Side-chain replacements in a minibinder against UreE

The binder covers a patch of strands and loops on the urease accessory protein UreE from Alphaproteobacteria. This surface includes the hydrophobic start of the chain, a leucine on a strand, a run of basic residues and several acidic side chains.

Target sequence: MFLVKSVITSPTSNAKLKCSLNYSDRFLRRKRLLTDCGIDFLIDLEKATNLNHGDQLELDDENLVEIIAKPELLAAITGSNMLEYAWHIGNRHTPAQVEQTRILIQHDHVIEHMIEHLGGIITHVTEPFTPLGGAYGHGRTHSHEHVKSTHAHAH

Starting design, a minibinder of 93 residues: GKRAVRQFKKKYKKAMKLVRKIARLFKKGASIKRLKRLLRKLRKKVDSMIFHIDDNEGVLSPAQSEELEALLAEVKDNYFELKRLVRIRAAAQ

Co-folded model of the target and the binder:
């Protein structure tokens, strides 16, 4: 079992190994993981870290593992008031992928009903999730502090 | 947990003793094979320290956890540095 030495957020080398994780599984501090080809490794970071699609892990054998955003169930939001939808999503600290013609969030009945109430159109898709603010972590750090009961067991 | 802290500090002391041994042997020119064997032993001690914190999460206060994580970080930093130095020497041979 290999040990993660460091996280590389601006990689300059190609990684030979990949580890596909959905959004919730990419917020990590200490965990045993498998590469997509089944190589066992241990991540042990100083603090809980949001790993983004394309980030690399340097293992103690010098191999590189690329983090791949695994496709997951998302709600795609469209409609006539996209700025209003985005404001409400941000106000709730919900991670959101903001695209030119749609907003993606993780499937969430409560938030989807709110958006529908505002006149938004919800379509469910299975796609990689790369929310805006990965550099700031607006939803991750603050959502973790504000949604304790839901995430208390997921550490 | 005071017992969990004492047990961890015993692991820490043994790990740092091995760190100093590897560093001394590296300076004296010990074989790459011997240094790599000792580094594998040190890696097992690092894993034991990691799992000890994880296994005792429920009985460590936040202050105790922070202290143990700092000691673990010191051992890990030494492990990675010694492994890097041995790798560089092995590549030069």
């Amino acid at each position: 079992m290999f040990l993660v030495k460091s996280v590389i957020t601006s990689p300059t080398s190609n990684a030979k190994l990949k580890c596909s994780l959905n959004y919730s599984d990419r917020f990590l501090r200490r965990k045993r993981l498998l590469t997509d080809c089944g190589i066992d490794f241990l991540i042990d970071l100083e603090k809980a870290t949001n790993l983004n699609h394309g980030d690399q892990l340097e293992l103690d054998d010098e191999n590189l593992v690329e983090i791949i955003a695994k496709p997951e169930l998302l709600a795609a939001i469209t409609g006539s008031n996209m700025l209003e939808y985005a404001w409400h999503i941000g106000n709730r600290h919900t991670p959101a992928q903001v695209e030119q013609t749609r907003i993606l969030i993780q499937h969430d009945h409560v938030i989807e009903h709110m958006i529908e109430h505002l006149g938004g159109i919800i379509t469910h898709v299975t796609e990689p999730f790369t929310p805006l603010g990965g550099a700031y972590g607006h939803g991750r750090t603050h959502s973790h502090e504000h949604v304790k009961s839901t995430h208390a067991h997921a550490h | 947990g005071k017992r969990a802290v004492r047990q961890f500090k015993k692991k820490y002391k043994k790990a740092m003793k091995l760190v100093r041994k590897i560093a001394r042997l590296f300076k004296k020119g010990a074989s790459i094979k011997r240094l790599k064997r000792l580094l594998r032993k040190l890696r097992k001690k690092v894993d034991s320290m990691i799992f000890h914190i994880d296994d005792n999460e429920g009985v460590l206060s936040p202050a105790q956890s922070e202290e143990l994580e700092a000691l673990l970080a010191e051992v890990k930093d030494n492990y990675f540095e010694l492994k890097r130095l041995v790798r560089i020497r092995a590549a030069a041979q």

The binder meets the target with helices 2 and 3. All structures and binding outcomes described here come from computation, and none has been measured. Each variant is made from the running best, initially the starting design, and compared with it.

The first variant combines E69->D and F80->L on helix 3. E69 forms salt bridges with target R29 and R30 while lying near the like charge of target D44, and F80 rests against target L3 and K5. The pair is predicted to be strongly deleterious. No reliable bound arrangement emerges, and this variant cannot separate the effects of the two replacements.

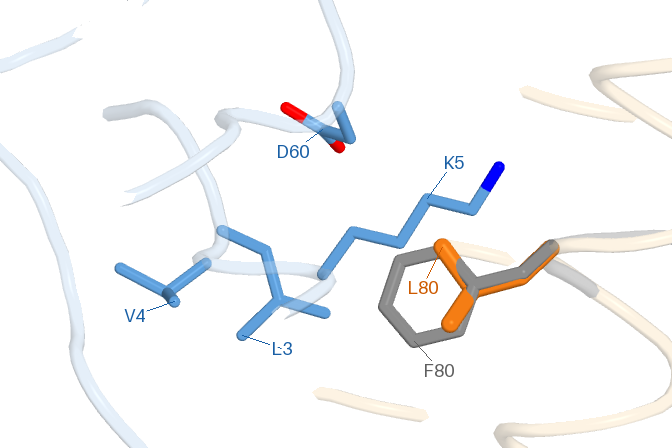
F80->L laid onto the earlier pose near target L3, V4, K5 and D60, with the old side chain gray, the new one orange and target residues blue. In every panel, a dashed line is a polar contact in that particular model; some don't hold up in repeat predictions, and the text doesn't count them.

I50->R changes a helix 2 residue that lies against target R30, L42 and D44. It is predicted to diminish binding sharply, and the binder cannot be placed with confidence. A long, charged side chain probably suits the nonpolar surface of target L42 poorly.

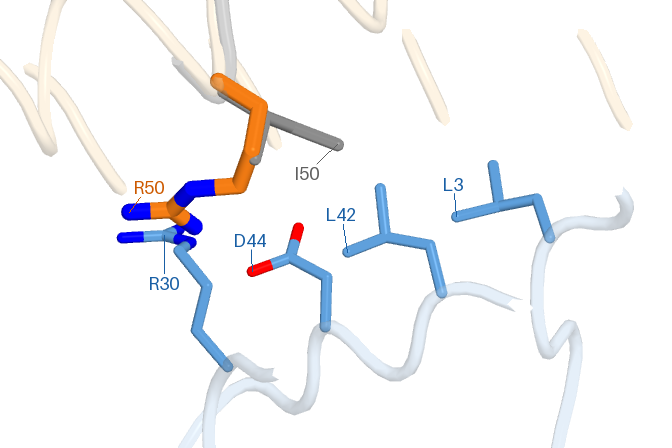
I50->R laid onto the earlier pose, with target L3, R30, L42 and D44.

E69->F puts an aromatic ring in place of the glutamate that pairs with target R29 and R30. The predicted effect is strongly deleterious, with no dependable model of the complex. Phenylalanine presumably adds bulk while leaving both arginines without a polar partner.

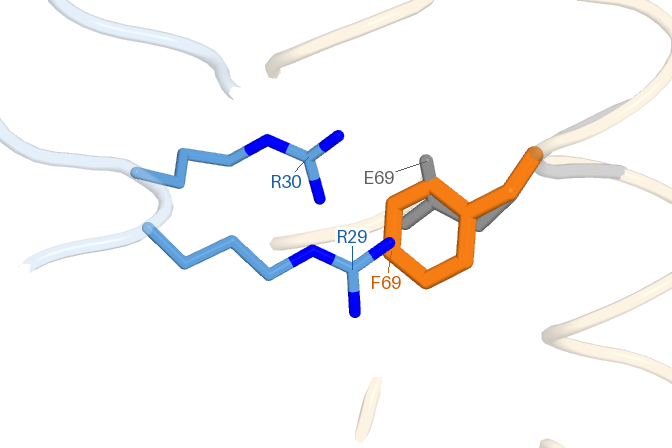
E69->F laid onto the earlier pose, with target R29 and R30.

On helix 3, Y79->E replaces a tyrosine that leans on target D60 and hydrogen bonds to it. This is predicted to diminish binding greatly. The binder's position becomes uncertain, plausibly because a hydrogen bond donor gives way to a carboxylate that repels the aspartate.

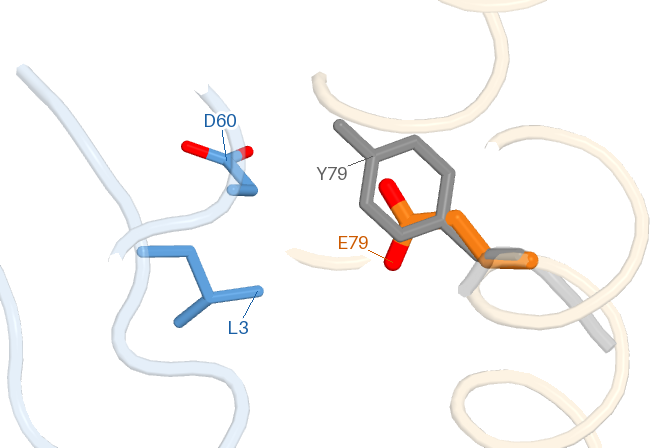
Y79->E laid onto the earlier pose, with target L3 and D60.

E69->P exchanges the acidic partner of target R29 and R30 for proline. The replacement is predicted to be deleterious. P69 only grazes target R29, although binder F80 gains contact with target D60. Losing the salt bridges with nothing to stand in for them is the likely cost.

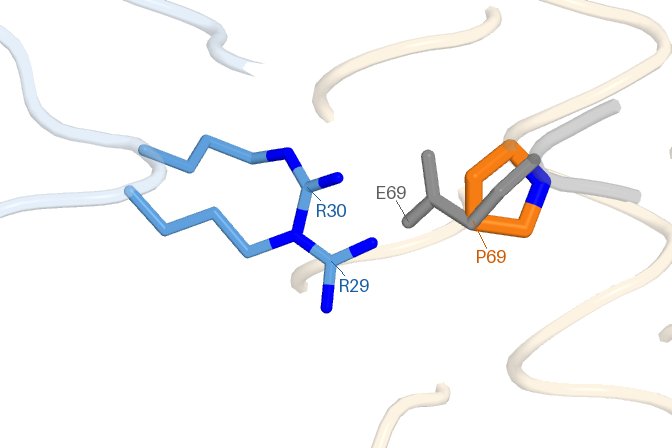
E69->P beside target R29 and R30.

I50->E introduces an acid where isoleucine meets target R30, L42 and D44. It is predicted to be highly deleterious, and no convincing complex forms in the model. Since either charge fares badly here, the position appears to need a nonpolar side chain.

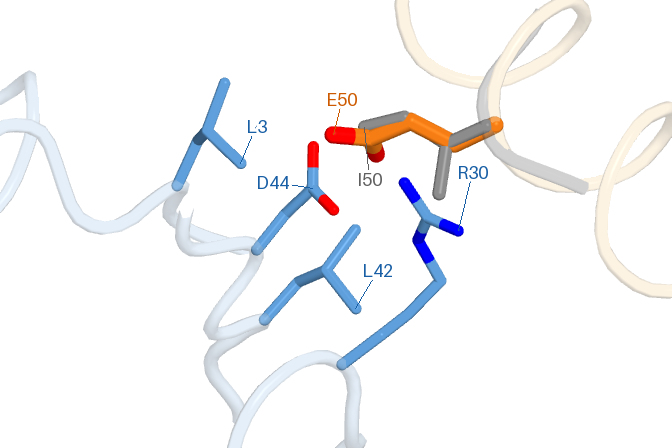
I50->E laid onto the earlier pose, with target L3, R30, L42 and D44.

K83->L alters a helix 3 lysine that lies against target D60, forms a salt bridge with it and hydrogen bonds to its backbone. The change is predicted to boost binding, and this variant becomes the running best. L83 keeps only the close contact with that aspartate. Binder R87 takes over the backbone hydrogen bond and gives up its salt bridge to target E62, while binder F51 and F80 reach target R32 and D60, respectively. Leucine may let the whole face settle more snugly.

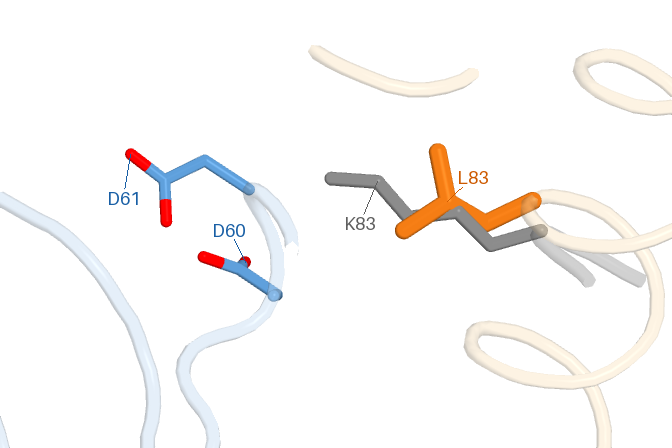
K83->L beside target D60 and D61.

On helix 2, D54->Q swaps an aspartate resting on target R30 for a longer, uncharged amide. A large drop in binding is predicted, and the binder has no trustworthy placement. Removing negative charge near the target's basic run may matter if nothing compensates, but the aspartate shows no salt bridge, so the contacts leave the size of the loss unexplained.

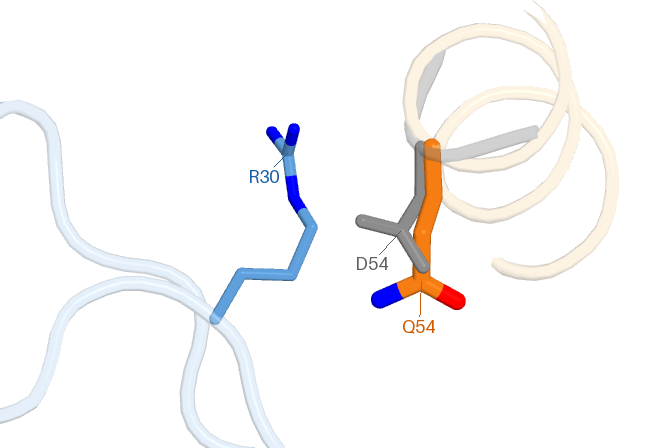
D54->Q laid onto the earlier pose, with target R30.

E69->D, now alone, shortens the acid that bridges to target R29 and R30 close to target D44. It is predicted to be beneficial and is carried forward. D69 keeps both salt bridges and no longer sits near the target aspartate, which probably eases repulsion. Binder I53 gains contact with target R30 as binder D54 draws away, and F51 leaves target R32. This points to F80->L as the first variant's problem, though the backgrounds differ at binder position 83.

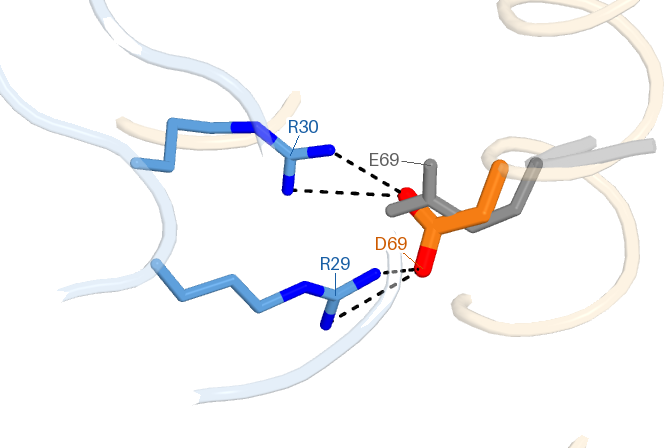
E69->D beside target R29 and R30.

R87->N shortens a helix 3 residue that hydrogen bonds to the backbone of target D60 and touches target E62. The predicted effect is neutral, so the running best keeps arginine. N87 merely brushes target E62, suggesting that the arginine's contacts add little.

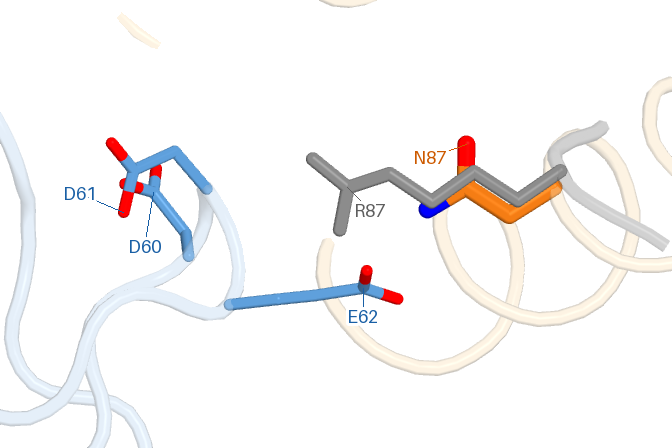
R87->N beside target D60, D61 and E62.

D69->A removes the carboxylate paired with target R29 and R30. This is predicted to diminish binding severely. Alanine makes only faint contact with target R29, and the arginines again seem to miss a polar partner.

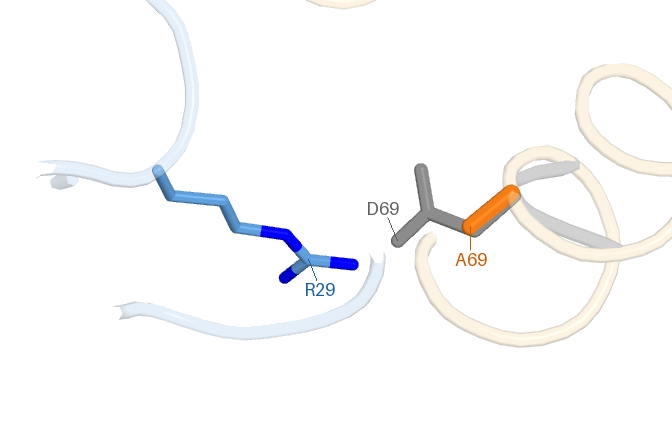
D69->A beside target R29, with the old binder laid onto the new pose.

D47->A and D54->M come together on helix 2, where D47 lies against target M1 and D54 now scarcely reaches target R30. The pair is predicted to boost binding, and both enter the running best. A47 lightly touches target M1, L3 and L42, while M54 lies along target R30 and K31. Binder V46 and Y79 gain target L3 as F80 loses it, F51 regains target R32, and I50 loses target R30. Alanine may help by clearing a charge from a hydrophobic patch, and methionine by covering the aliphatic stems of the basic residues, but neither can be credited alone.

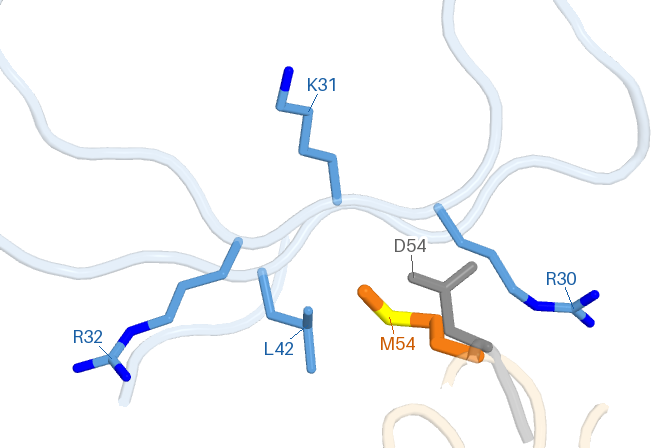
D54->M beside target R30, K31, R32 and L42.

I50->Y enlarges the residue on target L42 and D44, while Y79->V shrinks the one that covers target L3 and D60 and hydrogen bonds to the latter. Together they are predicted to be strongly deleterious. Y50 keeps the isoleucine's partners, but V79 hardly reaches its own and makes no hydrogen bond. Binder R43 and M54 lose target L3 and K31, respectively, while F80 gains target L3 and R87 gains target D61. The missing tyrosine at 79 is a plausible cause, although bulk at 50 may contribute.

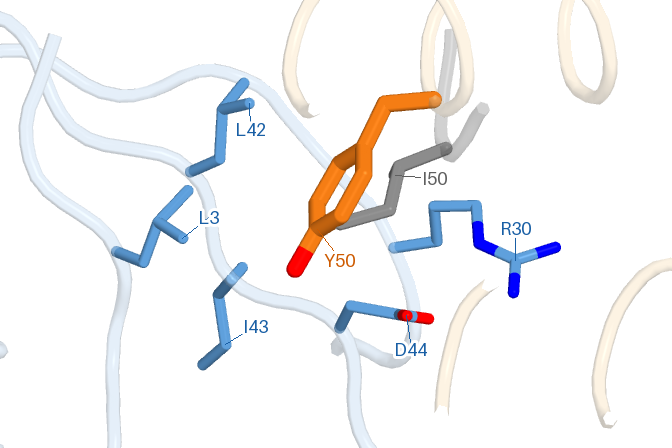
I50->Y beside target L3, R30, L42, I43 and D44.

K76->N replaces the helix 3 lysine that holds target D44 through a salt bridge and a backbone hydrogen bond. It is predicted to be neutral and is not kept. N76 loses both interactions and just skims target L3. The contacts do not explain why this costs so little.

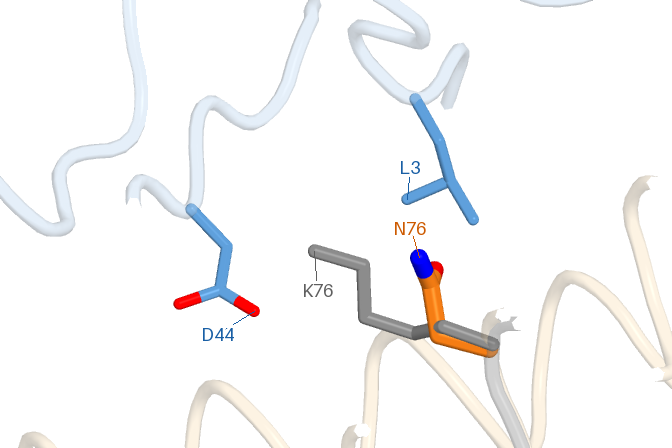
K76->N beside target L3 and D44.

D69->P places proline where aspartate pairs with target R29 and R30. Predicted binding is about unchanged, and D69 stays. P69 sits against target R30, and binder E57 forms a new salt bridge to that arginine. This substitute partner, absent from the earlier proline and alanine variants, may be why proline is tolerated here.

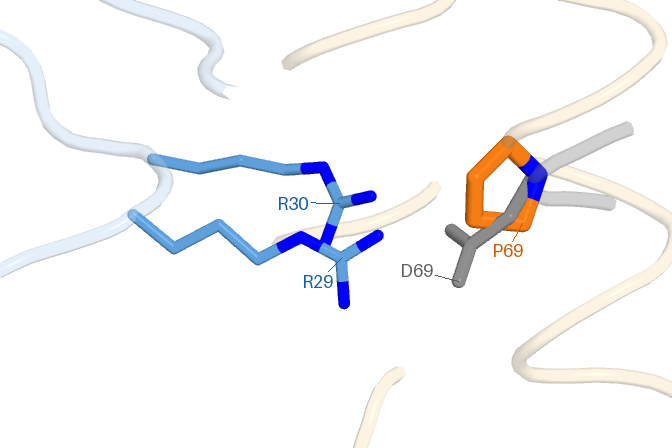
D69->P beside target R29 and R30.

A47->I enlarges the alanine in light contact with target M1, L3 and L42. The replacement is predicted to be neutral, leaving the running best as it is. I47 presses on all three, and binder R87 recovers its salt bridge to target E62, but M54 loses target K31. The gains and the loss may offset each other.

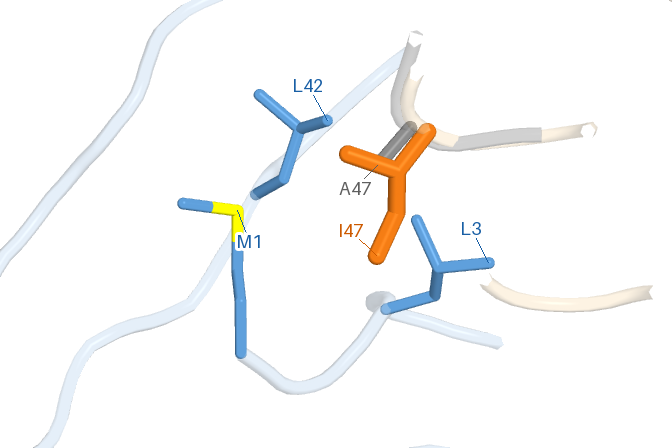
A47->I beside target M1, L3 and L42.

A47->N and D69->S change both the alanine near target M1, L3 and L42 and the aspartate bridging to target R29 and R30. The combination is predicted to be neutral and is not carried forward. N47 hydrogen bonds to the backbone of target M1 and touches target L42, while S69 hydrogen bonds to both arginines. Target L3 loses binder R43 and V46 but gains F80. Hydrogen bonds may stand in for the salt bridges, though one replacement could also mask the other.

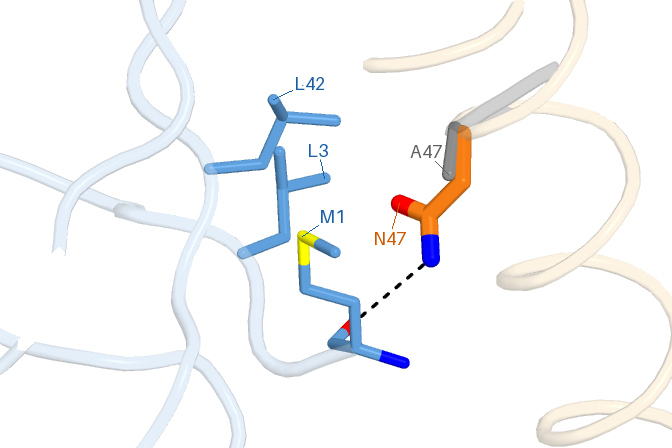
A47->N beside target M1, L3 and L42.

The best design overall carries D47->A, D54->M, E69->D and K83->L, and is predicted to bind far better than the start, with a confidently modelled interface.

Final sequence: GKRAVRQFKKKYKKAMKLVRKIARLFKKGASIKRLKRLLRKLRKKVASMIFHIMDNEGVLSPAQSEELDALLAEVKDNYFELLRLVRIRAAAQ

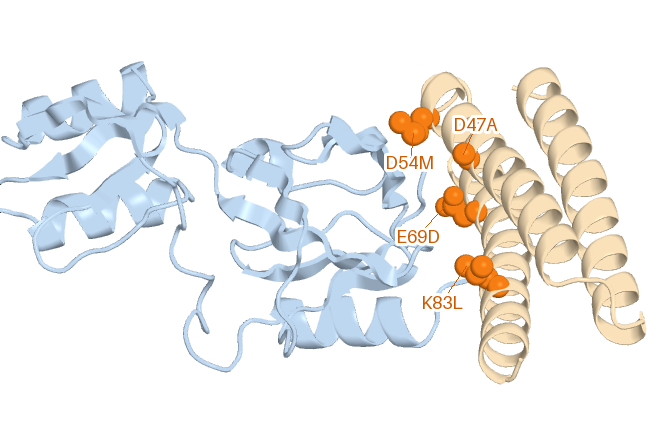
The whole final complex, with the target pale blue, the binder pale orange and side chains that differ from the start as orange spheres.

The predictions favor a largely nonpolar face on helix 2. Binder V46, I50 and F51 cover the patch formed by target M1, L3 and L42, with I53 and M54 along the basic run. Position 50 is best left as isoleucine, avoiding either charge. Position 47 accepts alanine or isoleucine, and at 54 methionine is favored in company with A47, whereas glutamine alone is disfavored. Binder R43 links target M1 and D60, but like V46, F51 and I53 it is never varied.

On helix 3, the predictions favor a short polar partner for target R29 and R30, with aspartate at 69 preferred to glutamate. Serine or proline holds up only where polar contact with at least one arginine survives, and alanine and phenylalanine are best avoided. Around target D60 they favor leucine at 83 and keeping the aromatic Y79 and F80, although the evidence for F80 comes only from a paired replacement. An acid at 79 is strongly disfavored, while binder K76 and R87 can each become asparagine at little predicted cost.